Scientist: The target is Gluconokinase.

Target sequence: MAKALQLIVMGVSGCGKSTVAEALAKHFGYPYLEGDSYHSIANIDKMRRGQPLNDDDRQGWLETLNSLLKKQTGGVVLSCSALKPLYRTILCDGISNPVFVYLKGDFDTILTRLQTREGHFFQGQAMLQSQFDTLIEPTGNNVITVDIRLSISEIVTQVAKELSKR

Starting nanobody sequence: QVQLVETGGGLVQAGGSLRLSCATSGFDLEKYASGWYRQAPGKERELVASINIIGTTEYADSVKGRFTISRDNAKNTISLEMNSLKPDDTAVYYCNIATIRRYFRTNWGQGTQVTVSS

Backbone model:
Amino acid sequence: MAKALQLIVMGVSGCGKSTVAEALAKHFGYPYLEGDSYHSIANIDKMRRGQPLNDDDRQGWLETLNSLLKKQTGGVVLSCSALKPLYRTILCDGISNPVFVYLKGDFDTILTRLQTREGHFFQGQAMLQSQFDTLIEPTGNNVITVDIRLSISEIVTQVAKELSKR
Amino acid sequence: QVQLVETGGGLVQAGGSLRLSCATSGFDLEKYASGWYRQAPGKERELVASINIIGTTEYADSVKGRFTISRDNAKNTISLEMNSLKPDDTAVYYCNIATIRRYFRTNWGQGTQVTVSS
Repeated sequence: MAKALQLIVMGVSGCGKSTVAEALAKHFGYPYLEGDSYHSIANIDKMRRGQPLNDDDRQGWLETLNSLLKKQTGGVVLSCSALKPLYRTILCDGISNPVFVYLKGDFDTILTRLQTREGHFFQGQAMLQSQFDTLIEPTGNNVITVDIRLSISEIVTQVAKELSKR
Repeated sequence: QVQLVETGGGLVQAGGSLRLSCATSGFDLEKYASGWYRQAPGKERELVASINIIGTTEYADSVKGRFTISRDNAKNTISLEMNSLKPDDTAVYYCNIATIRRYFRTNWGQGTQVTVSS
């Protein structure tokens, strides 16, 4: 009855993509793919220098993620910022049941979260501003928008409820 | 102990070939993006070839079509096949790995000298 879904948990850095994606994967019994793990060494080097990636830098990475999604015969949950419509188009090429879970939060909320995180390449307020400047919020029937101020369990419940209506 | 050891360099005439090898130990190679870098005298170290964790390769324009990176996770090796070598390829060559988690990167090894004579 329920069709296998390709869930893409998206948003700016610091919005909780990995945590929410892991929780959704556990809830549905789907494998979890951490999108940041698939960057080239060139992208990692650039981010370590505090430089934002451009569209050319992201192309190969997004195509890698698309090929991973195509390999899934059941459901999957992917974490990926996916900030622009072009990126979402690349991710979904040839994907049958894509659903974006957009983690929405304001700048100040996310900045506060980033200031408490360690071991991340993000270099502070300027990088977060660059991501908000890049973000074109997703819309459409295949998008579930959730407020990042909700608890993880509340987000999972809301996403599961929205998916059951479809 | 995380280690990367470069071998296979040498003196070769222009148009020749070399195969560099990077022996890795102390970690699961398959979990990292990998790359070969080079540093000519007086220049900054530059990335020339990379391979991500699922095997996708990328190359600097200056070596595209001439160099091939490969990785053998079972043998813990990263290799660079260099063909049609030019004097401008003369450099010390280094391998390294990286992951976005914890900003991890190993220290640089001693490298292996490649010298291409005209």

Every effect on binding discussed here, like every structure, is a computed estimate that only experiments could confirm.

Scientist: The first design pairs S34→A with I100→V, counting residues sequentially along the chain. S34 is in CDR1, the first binding loop, and only grazes the target's I41. I100 is in CDR3, the third, and rests against the target's D36 and M47. What happens?

Colleague: The predicted effect is positive, so this becomes the parent sequence. A34 still just grazes I41, while V100 keeps D36 and trades M47 for the target's H39. Perhaps the smaller valine fits this spot more easily, but the two mutations arrive together and neither can be credited alone.

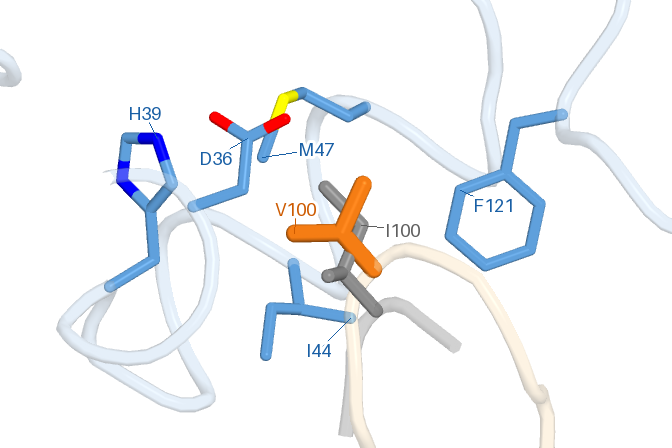
I100→V in close-up, with the old side chain in gray, the new one in orange and the target's D36, H39, I44, M47 and F121 in blue. Here and below, any dashes link polar atoms that lie close in one sampled model; the text follows the consensus of the predictions, so the two can differ.

Scientist: Next come I53→V and Y103→H. I53, in CDR2, lies against the target's S37 and Y38. Y103, in CDR3, covers the target's R48. Does trimming one and swapping the other's ring help?

Colleague: It is disfavored by the calculation, and the parent sequence stays. V53 keeps Y38 but loses S37, and H103 has no lasting contact with the target. A likely reason is lost contact area, since both new side chains are smaller.

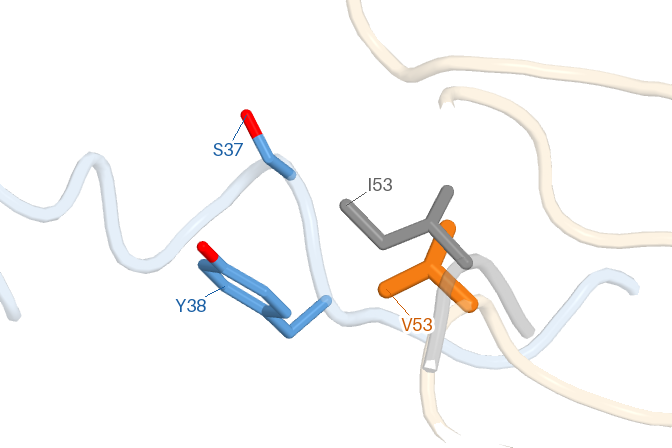
I53→V in close-up, with the target's S37 and Y38.

Scientist: What about A33→I with F104→L? A33 is a small CDR1 residue against the target's I41, and F104, in CDR3, has no steady contact with the target.

Colleague: The predicted effect is strongly negative, so the mutations are dropped. The model doesn't settle on a reliable pose, so there are no new contacts to read. Isoleucine is much bulkier than alanine and may not fit where A33 sits, but F104→L changes too, and the cause remains open.

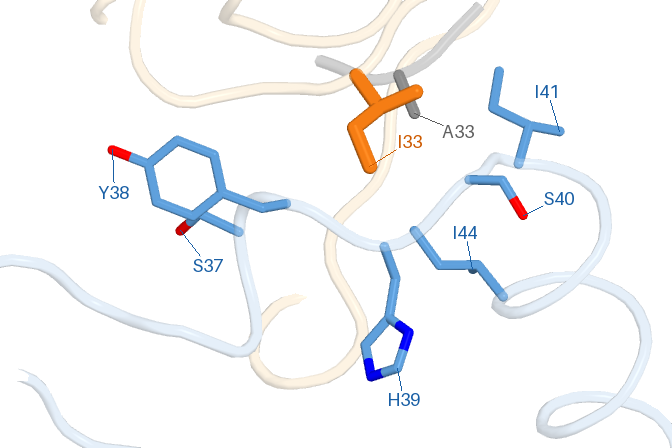
A33→I in close-up, with the target's S37, Y38, H39, S40, I41 and I44.

Scientist: Then A34→L and V100→L, which enlarge both positions changed in the first design. A34 grazes the target's I41, and V100 touches D36 and H39.

Colleague: This one is heavily disfavored by the calculation, and the parent sequence is unchanged. Again the binding pose is too uncertain to interpret. Added bulk at one or both positions could be the problem, though nothing here separates them.

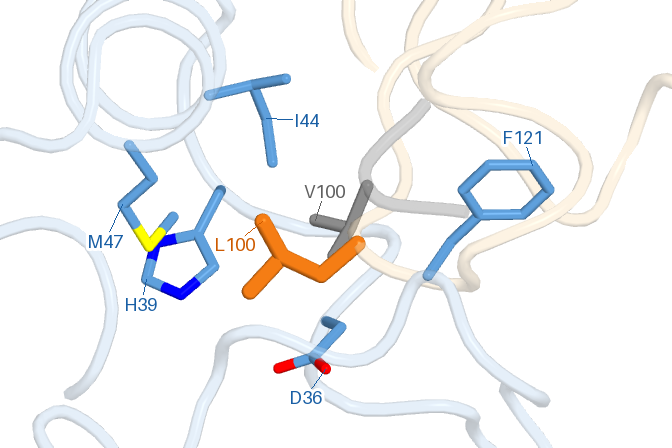
V100→L in close-up, with the target's D36, H39, I44, M47 and F121.

Scientist: Now two CDR3 mutations, R101→Y and F104→I. R101 brushes the target's E34, and F104 still has no steady partner. Could a tyrosine do the arginine's job?

Colleague: The predicted effect is negative, and neither mutation is kept. There are gains: Y101 grazes S37 as well as E34, I104 reaches the target's M47 and R48, the binder's N52 hydrogen-bonds to T64, and N96 meets I41. Against that, Y37 loses its hydrogen bond to the target's D45, and Y103 leaves R48. Tyrosine also lacks the positive charge that suits acidic E34, which may contribute.

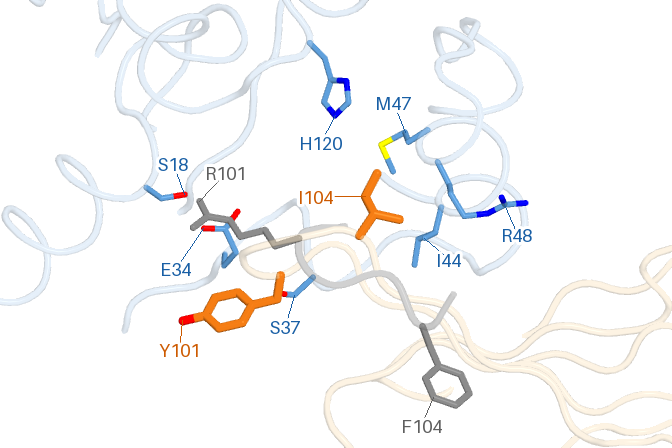
R101→Y and F104→I in close-up, with the target's S18, E34, S37, I44, M47, R48 and H120.

Scientist: Back to CDR2, with I53→R, alongside T99→N in CDR3. I53 is greasy and sits on the target's S37 and Y38. T99 only skims I44. Is a charged residue tolerable at 53?

Colleague: Yes, the calculation favors this pair, and it becomes the new parent sequence. R53 hydrogen-bonds to S37 while still lying along Y38, and N99 now rests against S37. Elsewhere, A33 gains contact with the target's S40, and N52 hydrogen-bonds to T64. The likely reason is that polar side chains suit the hydroxyl of S37 better than greasy ones, but the benefit can't be divided between the two.

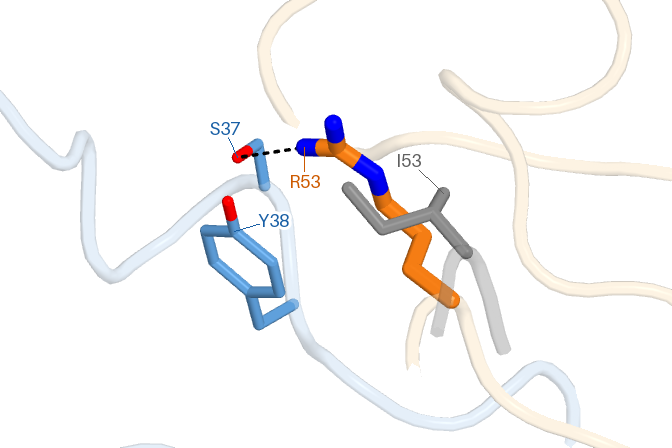
I53→R in close-up, with the target's S37 and Y38.

Scientist: The next design has K31→E in CDR1 and V100→M in CDR3. K31 makes no steady contact with the target, and V100 now lies against D36 and M47. Leucine has already been tried at 100, so how does methionine do?

Colleague: The predicted effect is positive, and both mutations enter the parent sequence. M100 lets go of D36, keeps M47 and adds the target's I44 and F121. Its long, flexible, greasy side chain probably suits those neighbors. E31 still touches nothing steadily, so the contacts don't show whether it matters.

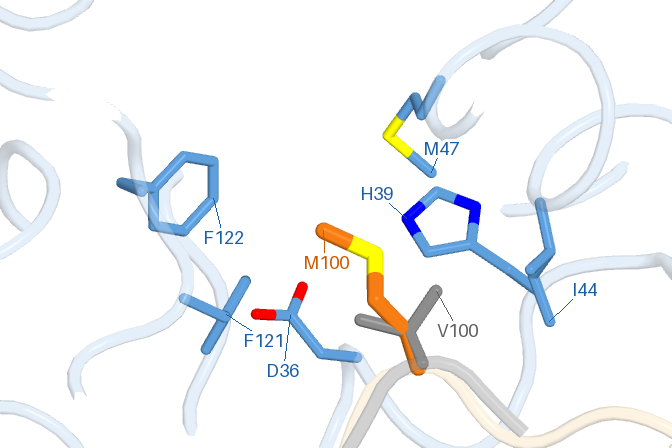
V100→M in close-up, with the target's D36, H39, I44, M47, F121 and F122.

Scientist: Does position 100 accept an aromatic ring? This design has M100→F, plus R53→L. M100 touches the target's I44, M47 and F121, while R53 bonds to S37 and covers Y38.

Colleague: It is strongly disfavored by the calculation, so the parent sequence holds. F100 keeps M47 and regains D36, but loses I44 and F121. L53 still covers S37 and Y38, without the hydrogen bond. A33 also leaves S40, and both N99 and R101 leave S37. Leucine can't replace arginine's hydrogen bond, and the stiffer phenylalanine may fit less well than methionine; the two effects can't be separated.

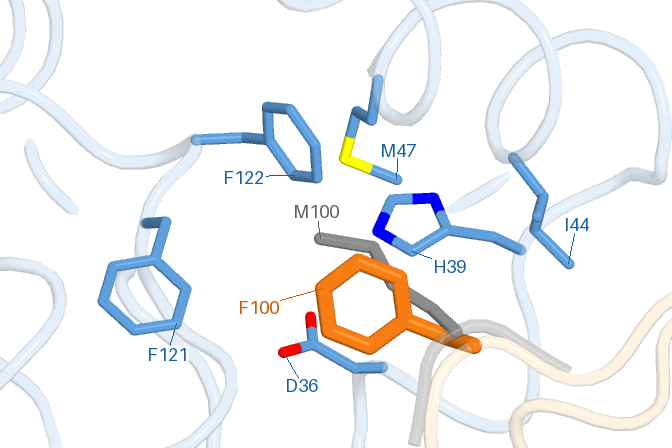
M100→F in close-up, with the target's D36, H39, I44, M47, F121 and F122.

Scientist: Tyrosine can both hydrogen-bond and stack, so consider R53→Y, paired with F104→W. R53 has its bond to S37 and its contact with Y38. F104 just skims the target's R48.

Colleague: The predicted effect is negative by a wide margin, and the pair is not carried forward. Y53 looks good in isolation: it hydrogen-bonds to the backbone of S37 and lies against both S37 and Y38. But neighboring I54 loses Y38, N99 loses S37, and W104 has no steady contact. The bulky ring at 53 may be crowding I54 off Y38.

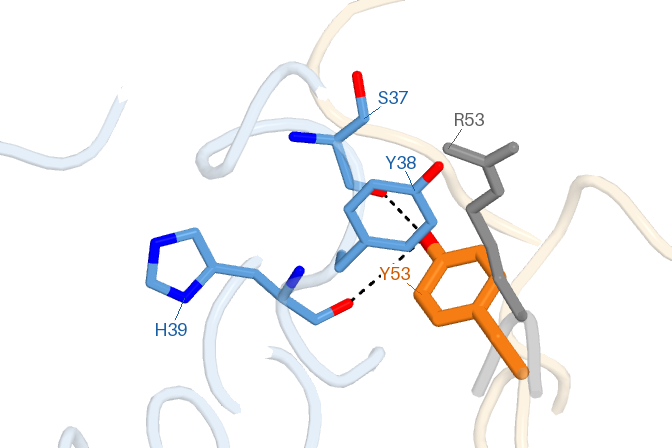
R53→Y in close-up, with the target's S37, Y38 and H39.

Scientist: Now G35→R in CDR1 and R101→W in CDR3. G35 merely grazes the target's I41. R101 is far busier in this parent sequence: it forms a salt bridge with E34, hydrogen-bonds to S18, and touches D36 and S37.

Colleague: The calculation comes out heavily against it, and the parent sequence stands. No dependable pose emerges, so the new contacts are unknown. Tryptophan has no charge and can't form the salt bridge with E34, which is a plausible part of the loss. Putting a large arginine in place of glycine could also hurt.

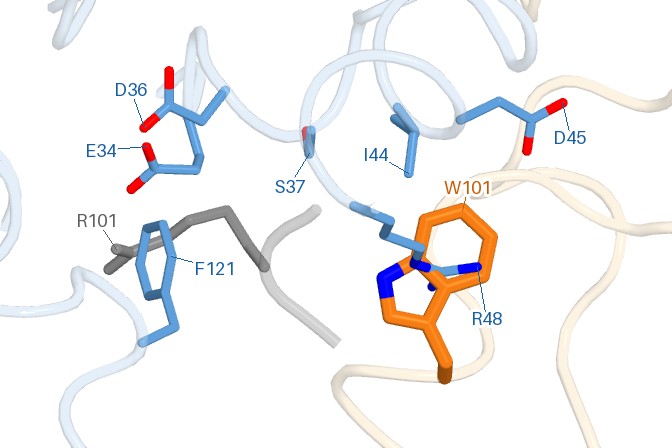
R101→W in close-up, the variant laid onto the earlier design's pose, with the target's E34, D36, S37, I44, D45, R48 and F121.

Scientist: How about N99→R with F104→Y? N99 rests against the target's S37, and F104 skims R48.

Colleague: The predicted effect is negative, and both are set aside. Y104 does better than its predecessor, touching I44 and R48. R99, however, leaves S37 and only grazes I44, while R101 loses its hydrogen bond to S18 and its contacts with E34 and D36. A second positive charge close to R101 may disturb it, though the paired mutation leaves that unproven.

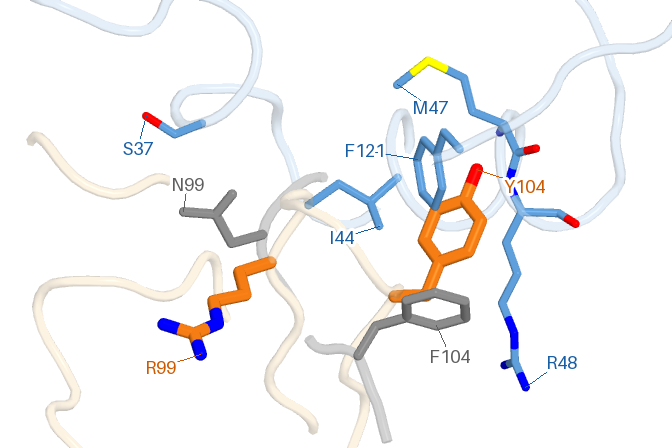
F104→Y and N99→R in close-up, with the target's S37, I44, M47, R48 and F121.

Scientist: Then a greasy residue at 99: N99→V, with F104→S. The old contacts are the same, N99 on S37 and F104 skimming R48.

Colleague: It is disfavored by the calculation, so the parent sequence remains. V99 still touches S37, and its backbone hydrogen-bonds to the target's R48. S104 grazes R48 much as before. The visible cost is at R101, which loses its salt bridge and contact with E34 and its hydrogen bond to S18. Those losses fit the result, but why they follow from these mutations isn't clear.

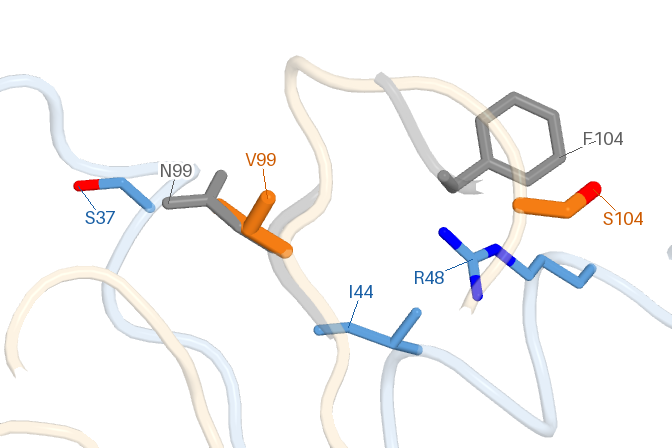
N99→V and F104→S in close-up, with the target's S37, I44 and R48.

Scientist: Does N99→V fare differently beside R53→W? R53 holds S37 and Y38, and N99 touches S37.

Colleague: No, the predicted effect is strongly negative, and the design goes no further. W53 covers S37 and Y38 but has lost the hydrogen bond to S37. V99 stays on S37, M100 gains a backbone-to-backbone hydrogen bond with S37, and F104 reaches I44. Meanwhile A33 leaves S40, I54 leaves Y38 and A98 leaves I41. As with tyrosine, a large ring at 53 may push I54 away.

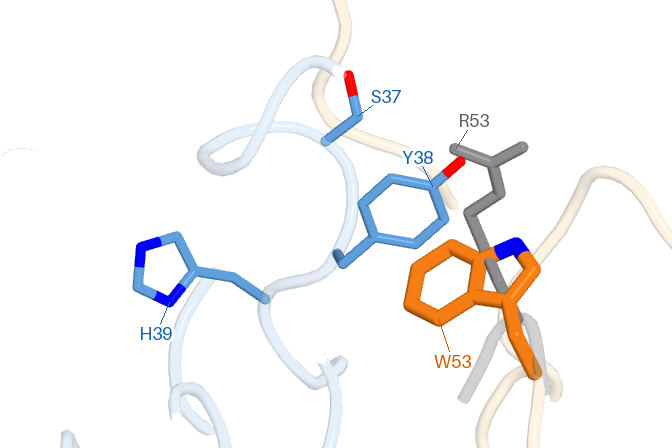
R53→W in close-up, with the target's S37, Y38 and H39.

Scientist: Perhaps small and polar works at 53. This design has R53→S and N99→D, at the same two positions facing S37 and Y38.

Colleague: That is also strongly disfavored by the calculation, and the parent sequence is kept. The model gives no trustworthy pose, so contacts can't explain the result. Serine is far shorter than arginine and may not span the same distance, while aspartate adds a negative charge; either could matter.

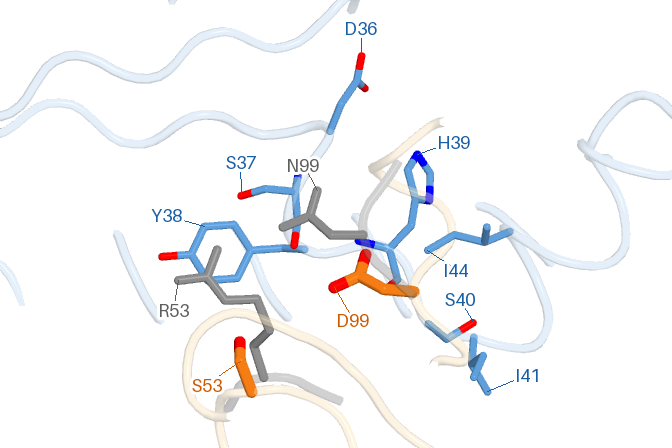
R53→S and N99→D in close-up, the variant laid onto the earlier design's pose, with the target's D36, S37, Y38, H39, S40, I41 and I44.

Scientist: Finally, R53→Y returns, this time with N96→A. R53 has its usual contacts, and N96, in CDR3, grazes the target's I41.

Colleague: The predicted effect is again negative, and large. Y53 makes the same contacts as before, including the hydrogen bond to the backbone of S37, and I54 again loses Y38. A96 grazes I41 just as N96 did. T106 gains a hydrogen bond to R48, but R101 loses the one to S18. Two different partners with the same outcome strengthen the suspicion that tyrosine itself is a poor fit at 53.

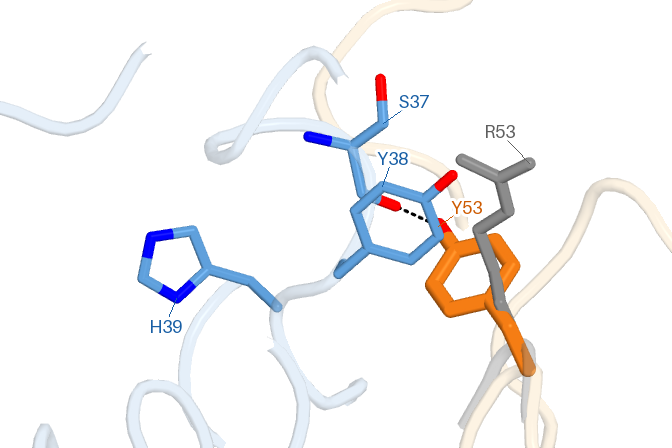
R53→Y in close-up, with the target's S37, Y38 and H39.

Scientist: So which design ends up best?

Colleague: The parent sequence since K31→E and V100→M. It differs from the start by K31→E, S34→A, I53→R, T99→N and I100→M, and its predicted improvement over the start is large.

Best design: QVQLVETGGGLVQAGGSLRLSCATSGFDLEEYAAGWYRQAPGKERELVASINRIGTTEYADSVKGRFTISRDNAKNTISLEMNSLKPDDTAVYYCNIANMRRYFRTNWGQGTQVTVSS

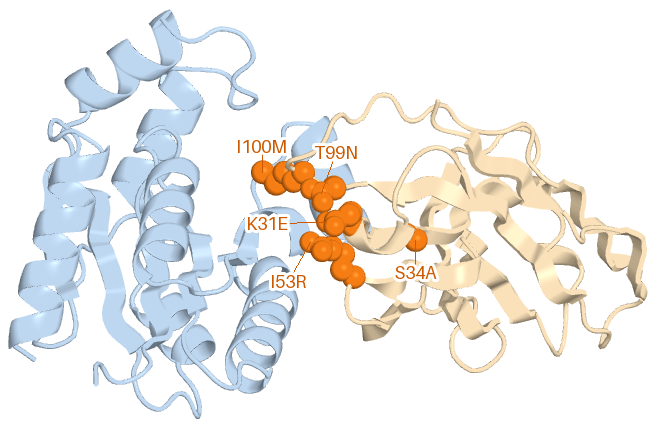
The whole final complex, with the target in pale blue, the binder in pale orange and the side chains that differ from the start as orange spheres.

Scientist: What does this target want from a binder, then?

Colleague: The predictions favor a greasy center with polar contacts around it. A33, Y37, L47 and A98 gather around the target's I41, and I54 covers Y38, T64 and L68. Of these, only A33 was varied, and the larger isoleucine fared badly in a paired design.

At 53, they favor a long side chain that can hydrogen-bond to S37 and still cover Y38. Arginine does both; leucine, tyrosine, tryptophan and serine all come out far worse in its place, always with a second mutation present. At 100, flexible methionine suits I44, M47 and F121, whereas the designs with leucine or phenylalanine do poorly.

Scientist: And the rest of CDR3?

Colleague: Keep a positive charge at 101, facing E34; both designs that remove it are disfavored. Asparagine at 99 sits well against S37, and arginine, valine and aspartate there all appear in losing designs. No replacement for F104 helps, though each was tested with a partner, so its own role stays uncertain. Above all, avoid judging a mutation by its own contacts alone: Y53 touches the target well, yet its neighbors lose their hold.